# A minibinder against a Cellvibrio VOC domain-containing protein

The starting design is an 87-residue minibinder that lays one strand and one helix against its target, a VOC domain-containing protein from an unclassified Cellvibrio.

Target sequence: MRWQSLSVKDPIESAKRYQRLFSAHVMELKNTLGESSFYMNLGGACLKLAAAPCVNADSQQRIELRMKEKDIFSIVDSLIQARELFQIESTTGNLFYTDVDGNIFEIVCIK

Starting binder: QSKKNTLEAKDKESGRKWFTFGASKDANKELDEDIDEILEIAQKENPDGANKILKIIERVIKSNDNVDDSIRKKFEKAKKIVKKKSQ

Backbone model:
């Protein structure tokens, strides 16, 4: 299993946000100095939340999440409740959420 | 610079269309326009795709008490039209 680093300004805040929005299971691991790292498996992606104090267009990432329709509707409900902006591409029907750090989650329906 | 504008700019280059939710100060106006565009998609090319998008819009409408009855009725008519075309 290979973890893809996802650049975020605040890993703690991002972990909380992804738990709320995606029902993500976020694993916190501490090193011997007590410093926390956050990891999540979500929609077929293995992500490590990496602190990046300067996030810009060059660091913008696109993450493909593959999910069942029921889980996508749950995410839509969470986005609405959180008053988060999201988009649907008319050609594919795929759901797009861009977070505060500019990372783009493309959510593709399987089944 | 807004995330919406970035995706819309790419949409203009490729001819793709995007539906945006959650940004609205006037949900009724946006839903009215979205329903019209979905009916156009169903007529021209992709009734199955249009139906999938309507399922998302249904959840947006049901979660918002401020959506006018006229928009709710328009949405229900659109559901019937799109479902019939997707058969």
């Amino acid at each position: 299993m290979r973890w893809q680093s996802l650049s975020v300004k605040d890993p703690i805040e991002s972990a909380k946000r992804y738990q709320r929005l995606f029902s993500a299971h976020v694993m916190e691991l501490k090193n011997t100095l007590g410093e926390s790292s956050f990891y999540m498996n979500l929609g077929g992606a293995c992500l490590k939340l990496a602190a990046a104090p300067c996030v810009n267009a060059d660091s913008q990432q696109r993450i493909e999440l593959r999910m069942k329709e029921k889980d996508i509707f749950s995410i839509v409900d969470s986005l609405i409740q959180a008053r988060e902006l999201f988009q649907i591409e008319s050609t594919t029907g795929n759901l797009f959420y861009t977070d505060v750090d500019g990372n783009i989650f493309e959510i593709v329906c399987i089944k | 610079q807004s995330k919406k504008n970035t995706l819309e700019a790419k949409d203009k280059e490729s001819g793709r269309k995007w539906f945006t939710f959650g940004a609205s100060k006037d949900a009724n106006k946006e839903l009215d326009e979205d329903i019209d565009e979905i009916l156009e998609i169903a007529q021209k090319e992709n009734p199955d795709g249009a139906n999938k998008i309507l399922k998302i819009i249904e959840r947006v409408i049901k979660s918002n008490d401020n959506v006018d009855d006229s928009i709710r009725k328009k949405f229900e008519k659109a559901k019937k039209i799109v479902k019939k075309k997707s058969q």

Binder Lys17, Phe19 and Phe21 form backbone hydrogen bonds with target Ser90, Ile88 and Phe86, while binder Trp18 lies across target Gln87, Ile88, Glu89 and Phe96. On the binder's third helix, Ile53, Ile56 and Val60 cover a hydrophobic patch that includes target Phe73, Val76, Ile80 and Ile88. Binder Lys55 and Arg59 also touch target Phe73, and Arg59 forms a salt bridge with target Asp77.

All structures and binding effects here come from computation, not measurement. Each mutant alters the baseline, meaning the best binder so far, and is compared with it.

## The paired strand and the third helix

Problem 1. Is predicted binding diminished by mutating Lys17 to Val and Ile56 to Phe?

Solution. Yes, it is diminished, and the baseline stays. Val17 preserves the backbone bonds to target Ser90. Phe56 retains the isoleucine's partners and adds target Ile72, but binder Thr20 loses its hydrogen bond to target Gln87, and binder Val60 leaves target Ile80. The larger ring may shift the fit, though Val17 could also be responsible.

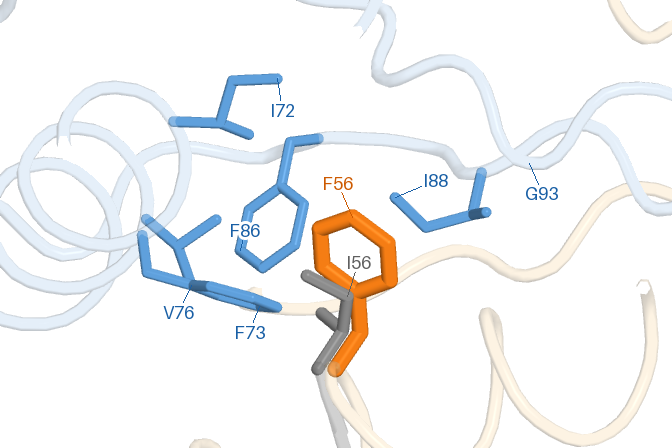
Ile56 to Phe near target Ile72, Phe73, Val76 and Ile88, with the old side chain gray, the new one orange and target residues blue. Dashes in these pictures mark polar contacts in a single prediction; a bond that most other predictions lack is treated as absent in the text.

Problem 2. Is the mutant with Ile56 to Leu and Arg59 to Ser expected to bind worse than the baseline?

Solution. Yes, it is predicted to be worse. Leu56 still meets target Phe73 and Ile88 but lets go of Val76. Ser59 touches target Phe73 and Val76 but, being short and uncharged, cannot replace the salt bridge to Asp77, a plausible source of the loss.

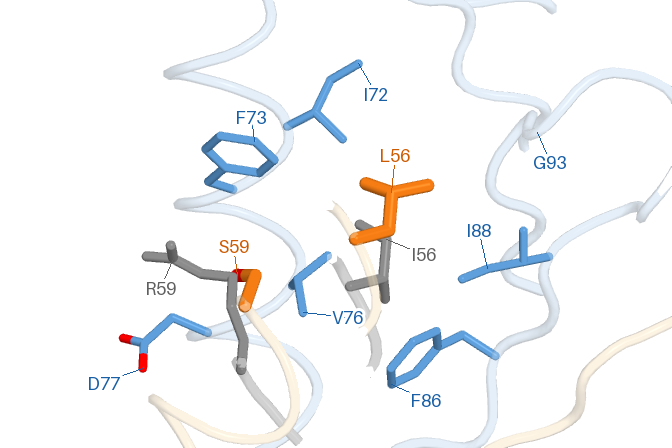
Ile56 to Leu and Arg59 to Ser, beside target Phe73, Val76, Asp77 and Ile88.

Problem 3. With Phe21 to Trp and Gly22 to Gln, should we expect the design to keep, gain or lose binding?

Solution. It is predicted to lose binding. Trp21 has the same partners as phenylalanine, target Phe86 and Ile88. In the adjoining loop, Gln22 settles against target Leu85, while binder Ala23 moves from there to target Arg83. These contacts do not explain the decline.

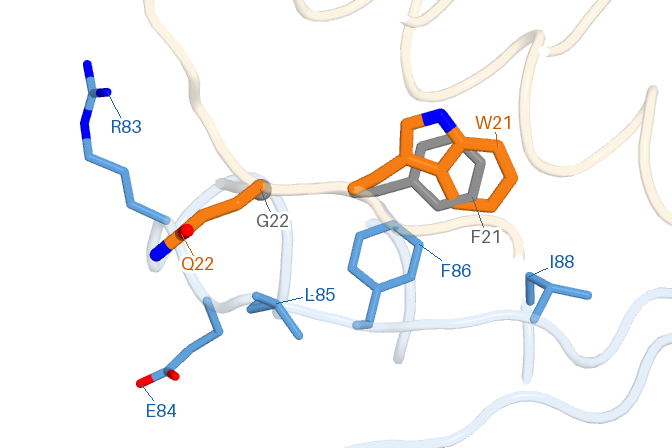
Phe21 to Trp and Gly22 to Gln, with target Arg83, Leu85, Phe86 and Ile88.

Problem 4. Phe19 to Leu with Gly49 to Pro: keep or toss?

Solution. Keep; predicted binding improves, and this becomes the baseline. Leu19 holds the strand's backbone bond to target Ile88, though it gives up the ring's contact with Ser90. On the third helix, Pro49 rests against target Thr91 and Thr92, where glycine had no lasting partner. Proline may help by covering this loop and stiffening the binder's backbone, but neither mutation is tested alone.

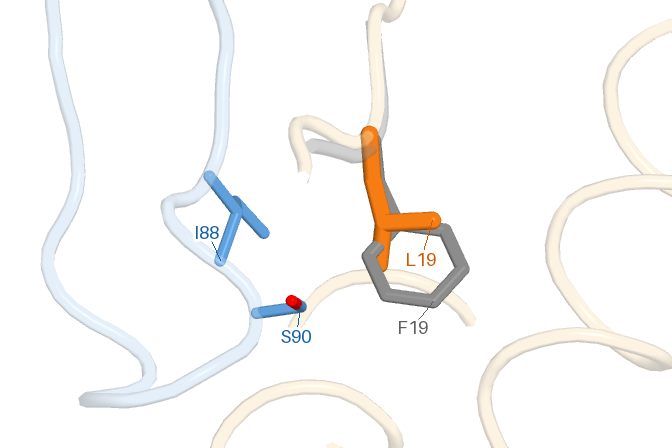
Phe19 to Leu, beside target Ile88 and Ser90.

Problem 5. True or false: Lys3 to Ala with Phe21 to Met changes predicted binding very little.

Solution. True, so the baseline stays. On the first helix, Ala3 still touches target Thr98 but loses lysine's hydrogen bond to that residue's backbone and its contact with Asp99. Met21 maintains the strand pairing and the contacts with target Phe86 and Ile88, suggesting that a flexible hydrophobic chain can stand in for the ring.

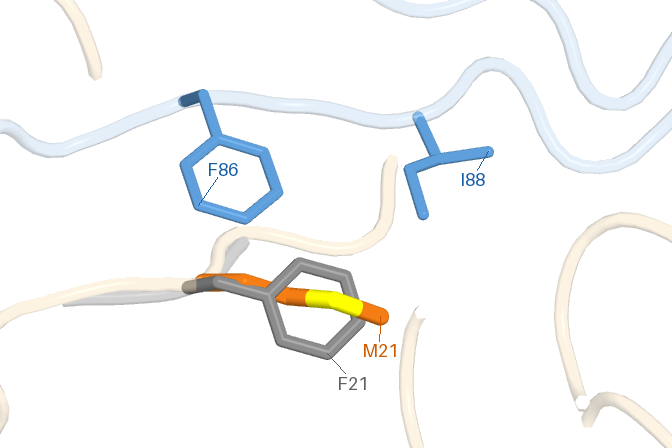
Phe21 to Met, beside target Phe86 and Ile88.

Problem 6. Do Pro49 to Tyr and Lys55 to Asn diminish modelled binding?

Solution. Yes, they do. Tyr49 meets target Thr91 and Thr92, as proline does. In the current baseline, Lys55 forms a salt bridge with target Glu69; neutral Asn55 loses it while staying against Phe73. The missing charge pair is a likely cause, although losing proline's rigidity may contribute.

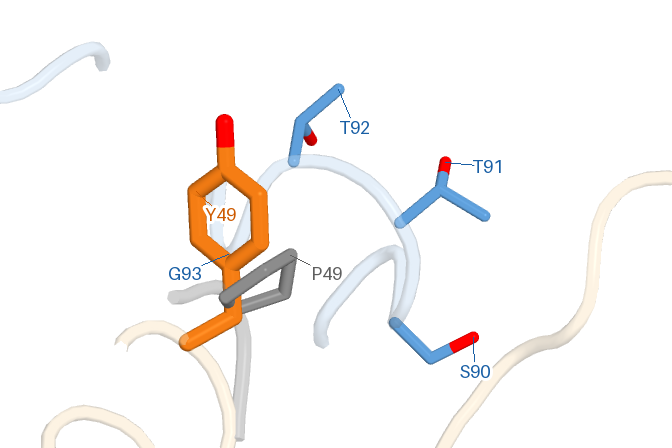
Pro49 to Tyr, at the target loop containing Thr91 and Thr92.

Problem 7. Is predicted binding worse than the baseline's after Lys17 to Leu and Arg59 to Gly?

Solution. Yes, far worse. Leu17 retains the backbone bonds to target Ser90. Gly59 loses both the contact with target Phe73 and the salt bridge to Asp77, and only grazes Ile80. A new hydrogen bond from binder Ser63 to target Asp77 apparently cannot compensate. Glycine also tends to destabilize helices, which may deepen the loss, though Leu17's share is unknown.

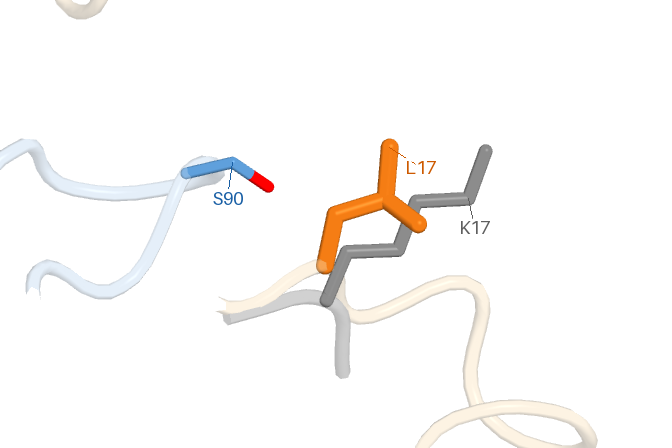
Lys17 to Leu, beside target Ser90.

Problem 8. Is a mutant carrying Phe21 to Tyr and Ile56 to Val expected to keep, gain or lose binding?

Solution. It is expected to keep about the same binding, and the baseline stands. Tyr21 reproduces phenylalanine's contacts. Val56 remains against target Val76 and Ile88 and also meets Phe86. Both conservative mutations seem to leave the hydrophobic patch adequately covered.

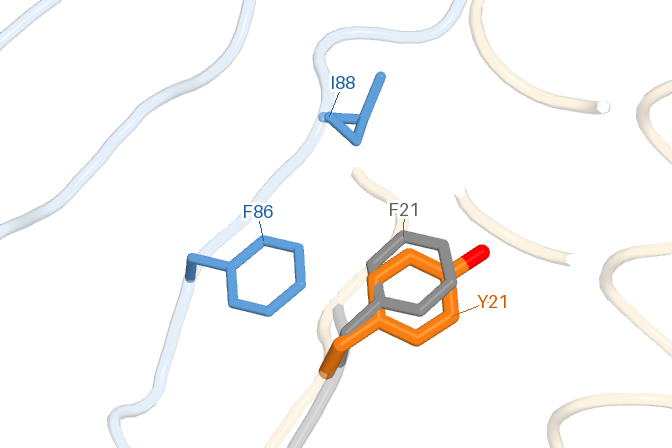
Phe21 to Tyr, with target Phe86 and Ile88.

## The helices and the rim of the interface

Problem 9. Glu37 to Asp with Ile56 to Leu: keep or toss?

Solution. Either would do; predicted binding is essentially unaffected, and the baseline is retained. On the second helix, Glu37 only brushes target Ser90, and the shorter Asp37 has no regular partner. Leu56 trades target Val76 for Phe73 while holding Ile88. Its tolerance here points toward Arg59 to Ser as the trouble in Problem 2.

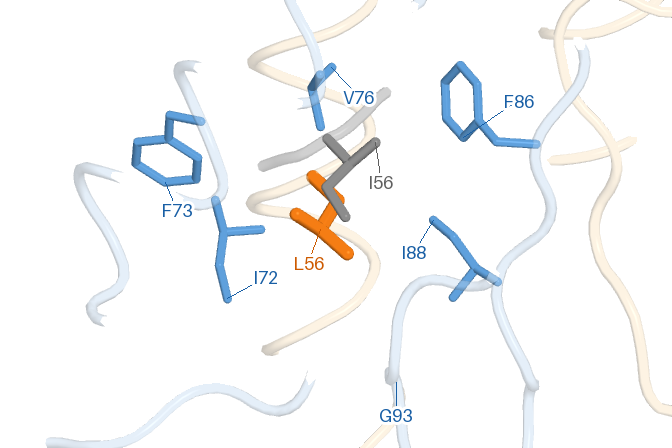
Ile56 to Leu, among target Phe73, Val76, Phe86 and Ile88.

Problem 10. True or false: Glu37 to Asp with Ile41 to Ala makes little difference to computed binding.

Solution. True. Both shortened side chains withdraw from target Ser90, while binder Ile53 comes into contact with it. These second-helix positions appear to contribute little that a neighbour cannot supply.

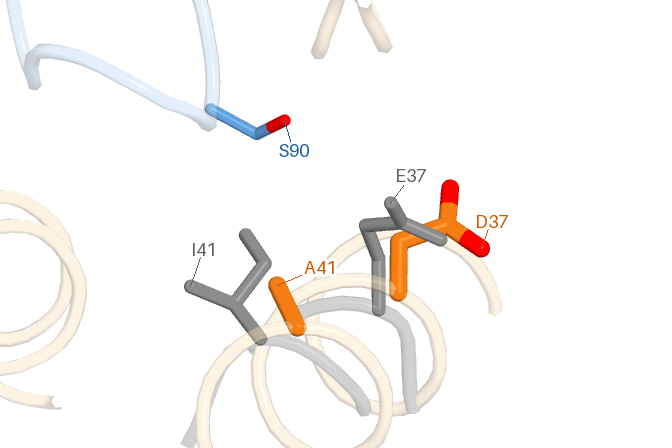
Ile41 to Ala and Glu37 to Asp, near target Ser90.

Problem 11. Is predicted binding diminished in the mutant with Lys3 to Glu and Pro49 to Val?

Solution. No, it is about the same, and neither mutation is adopted. Glu3 gives up lysine's contacts with target Thr98 and Asp99, which again look dispensable. Val49 stays against target Thr91 and Thr92, so a compact nonpolar side chain may be enough at this loop.

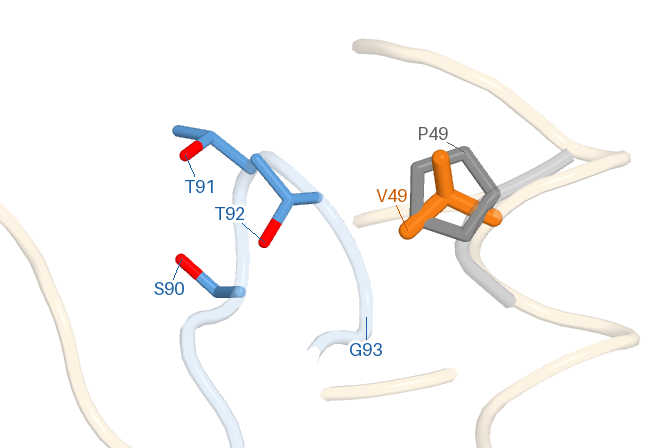
Pro49 to Val, beside target Thr91 and Thr92.

Problem 12. Do Lys55 to Tyr and Arg59 to Tyr make a worse predicted binder than the baseline?

Solution. Yes, a worse one. Tyr55 keeps contact with target Phe73 but loses the salt bridge to Glu69. Tyr59 leaves target Phe73, reaches Ile80 and replaces the salt bridge to Asp77 with a hydrogen bond. Neutral rings seem poor substitutes for positive charges opposite these acidic residues.

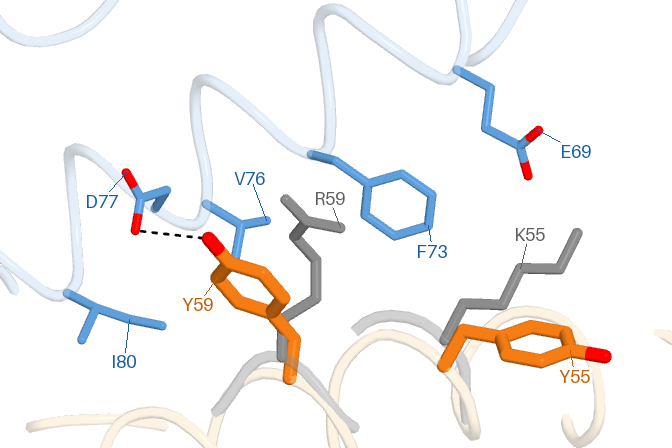
Arg59 to Tyr and Lys55 to Tyr, facing target Glu69, Phe73, Asp77 and Ile80.

## The loops around the strand and the nearby helices

Problem 13. Would Leu7 to Asp with Arg16 to Val be expected to keep, gain or lose binding?

Solution. Binding is predicted to hold about level. Asp7 loses leucine's contact with target Gln87. Val16 gives up the salt bridge to target Glu89 but also removes a positive charge close to target Arg62. Those effects may offset each other, so a salt bridge is best judged with its surroundings.

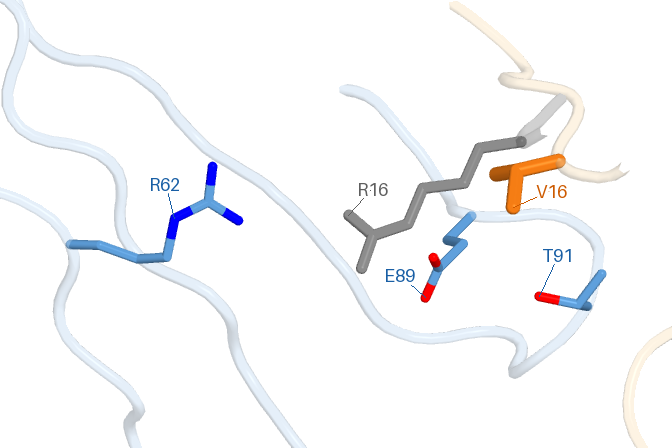
Arg16 to Val, near target Arg62, Glu89 and Thr91.

Problem 14. Gly22 to Asn with Lys52 to Ile: keep or toss?

Solution. Keep; modelled binding improves, and both mutations join the baseline. Gly22 only skims target Glu84, whereas Asn22 lies against Leu85. Lys52 hardly reaches target Thr92 and Gly93, whereas Ile52 meets Cys109, a suitable partner for a nonpolar side chain. Binder Ile53 and Ile56 also gain contact with target Ser90 and Phe73, respectively. The helix may sit more snugly, but the credit belongs to the pair.

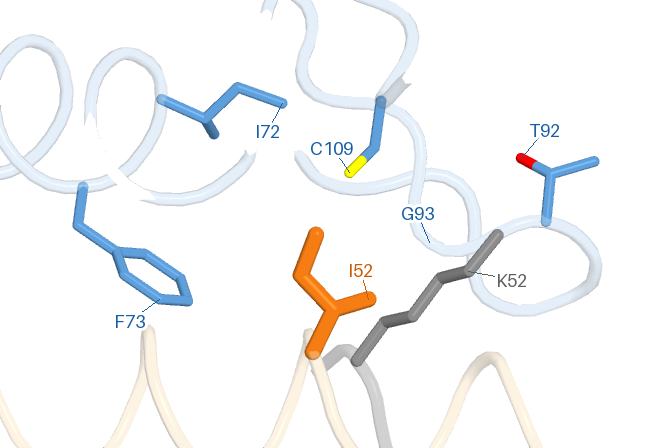
Lys52 to Ile, with target Phe73, Thr92, Gly93 and Cys109.

Problem 15. True or false: Phe21 to Leu with Lys55 to Glu leaves predicted binding close to the baseline's.

Solution. False; predicted binding deteriorates. Leu21 keeps phenylalanine's partners, though nearby, binder Thr20 loses target Gln87 and binder Asn22 shifts from target Leu85 toward Ile80, Glu84 and Phe86. Glu55 still touches target Phe73, but its negative charge cannot pair with Glu69. That explanation fits the other Lys55 mutants, although the rearrangement along the strand may matter too.

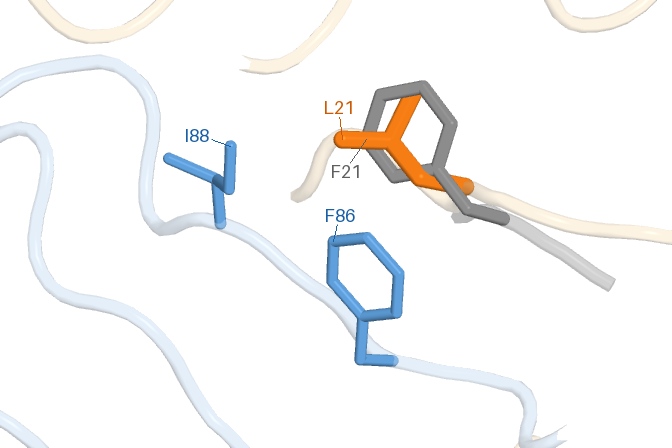
Phe21 to Leu, beside target Phe86 and Ile88.

Problem 16. Is computed binding diminished by Glu8 to Leu and Ala9 to Leu?

Solution. No, it is about the same, and the baseline stays. Neither original first-helix residue holds a contact with the target. Leu8 now leans on target Gln87 and Leu9 brushes it, but nonpolar contact with this polar residue appears to add little.

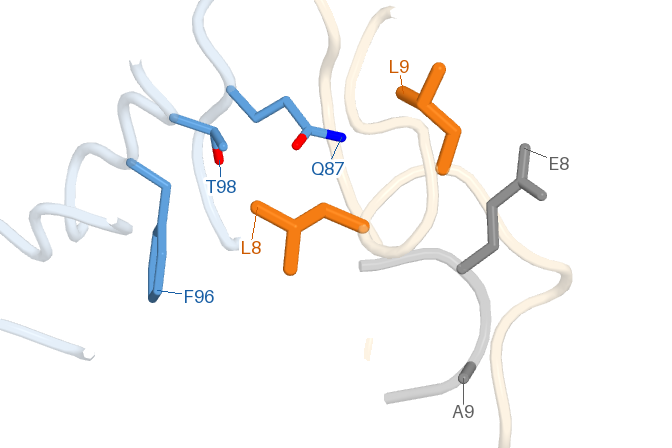
Glu8 to Leu and Ala9 to Leu, near target Gln87, Phe96 and Thr98.

## The interface as a whole

The best design is the mutant from Problem 14, which carries Phe19 to Leu, Gly22 to Asn, Gly49 to Pro and Lys52 to Ile. It is predicted to bind far better than the starting design, and its interface is modelled with confidence.

Final binder: QSKKNTLEAKDKESGRKWLTFNASKDANKELDEDIDEILEIAQKENPDPANIILKIIERVIKSNDNVDDSIRKKFEKAKKIVKKKSQ

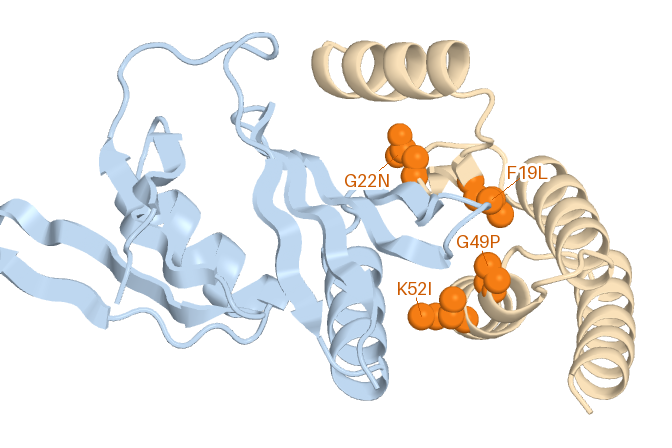
The final complex, with the target pale blue, the binder pale orange and the side chains that differ from the start as orange spheres.

The predictions favor a binder whose backbone at positions 17, 19 and 21 pairs with target Ser90, Ile88 and Phe86, with hydrophobic side chains covering the adjacent patch. Phe, Tyr or Met serves at binder position 21, and Ile, Leu or Val at 56. Binder Trp18, Ile53 and Val60 also line the interface, but alternatives are untested. The favored additions are Leu19 together with a compact residue at 49 (Pro or Val) against target Thr91 and Thr92, and Asn22 together with Ile52, against target Leu85 and Cys109.

The most consistent preference is for positive charge at binder positions 55 and 59, opposite target Glu69 and Asp77. Every mutant that removes either charge is predicted to bind worse, and the one containing Gly59 far worse. Phe56, Trp or Leu at 21, Gln22, Tyr49, and Val or Leu at 17 also warrant caution in the binder, though each appears only alongside another mutation. The changes tried at binder positions 3, 7, 8, 9, 16, 37 and 41 make little predicted difference.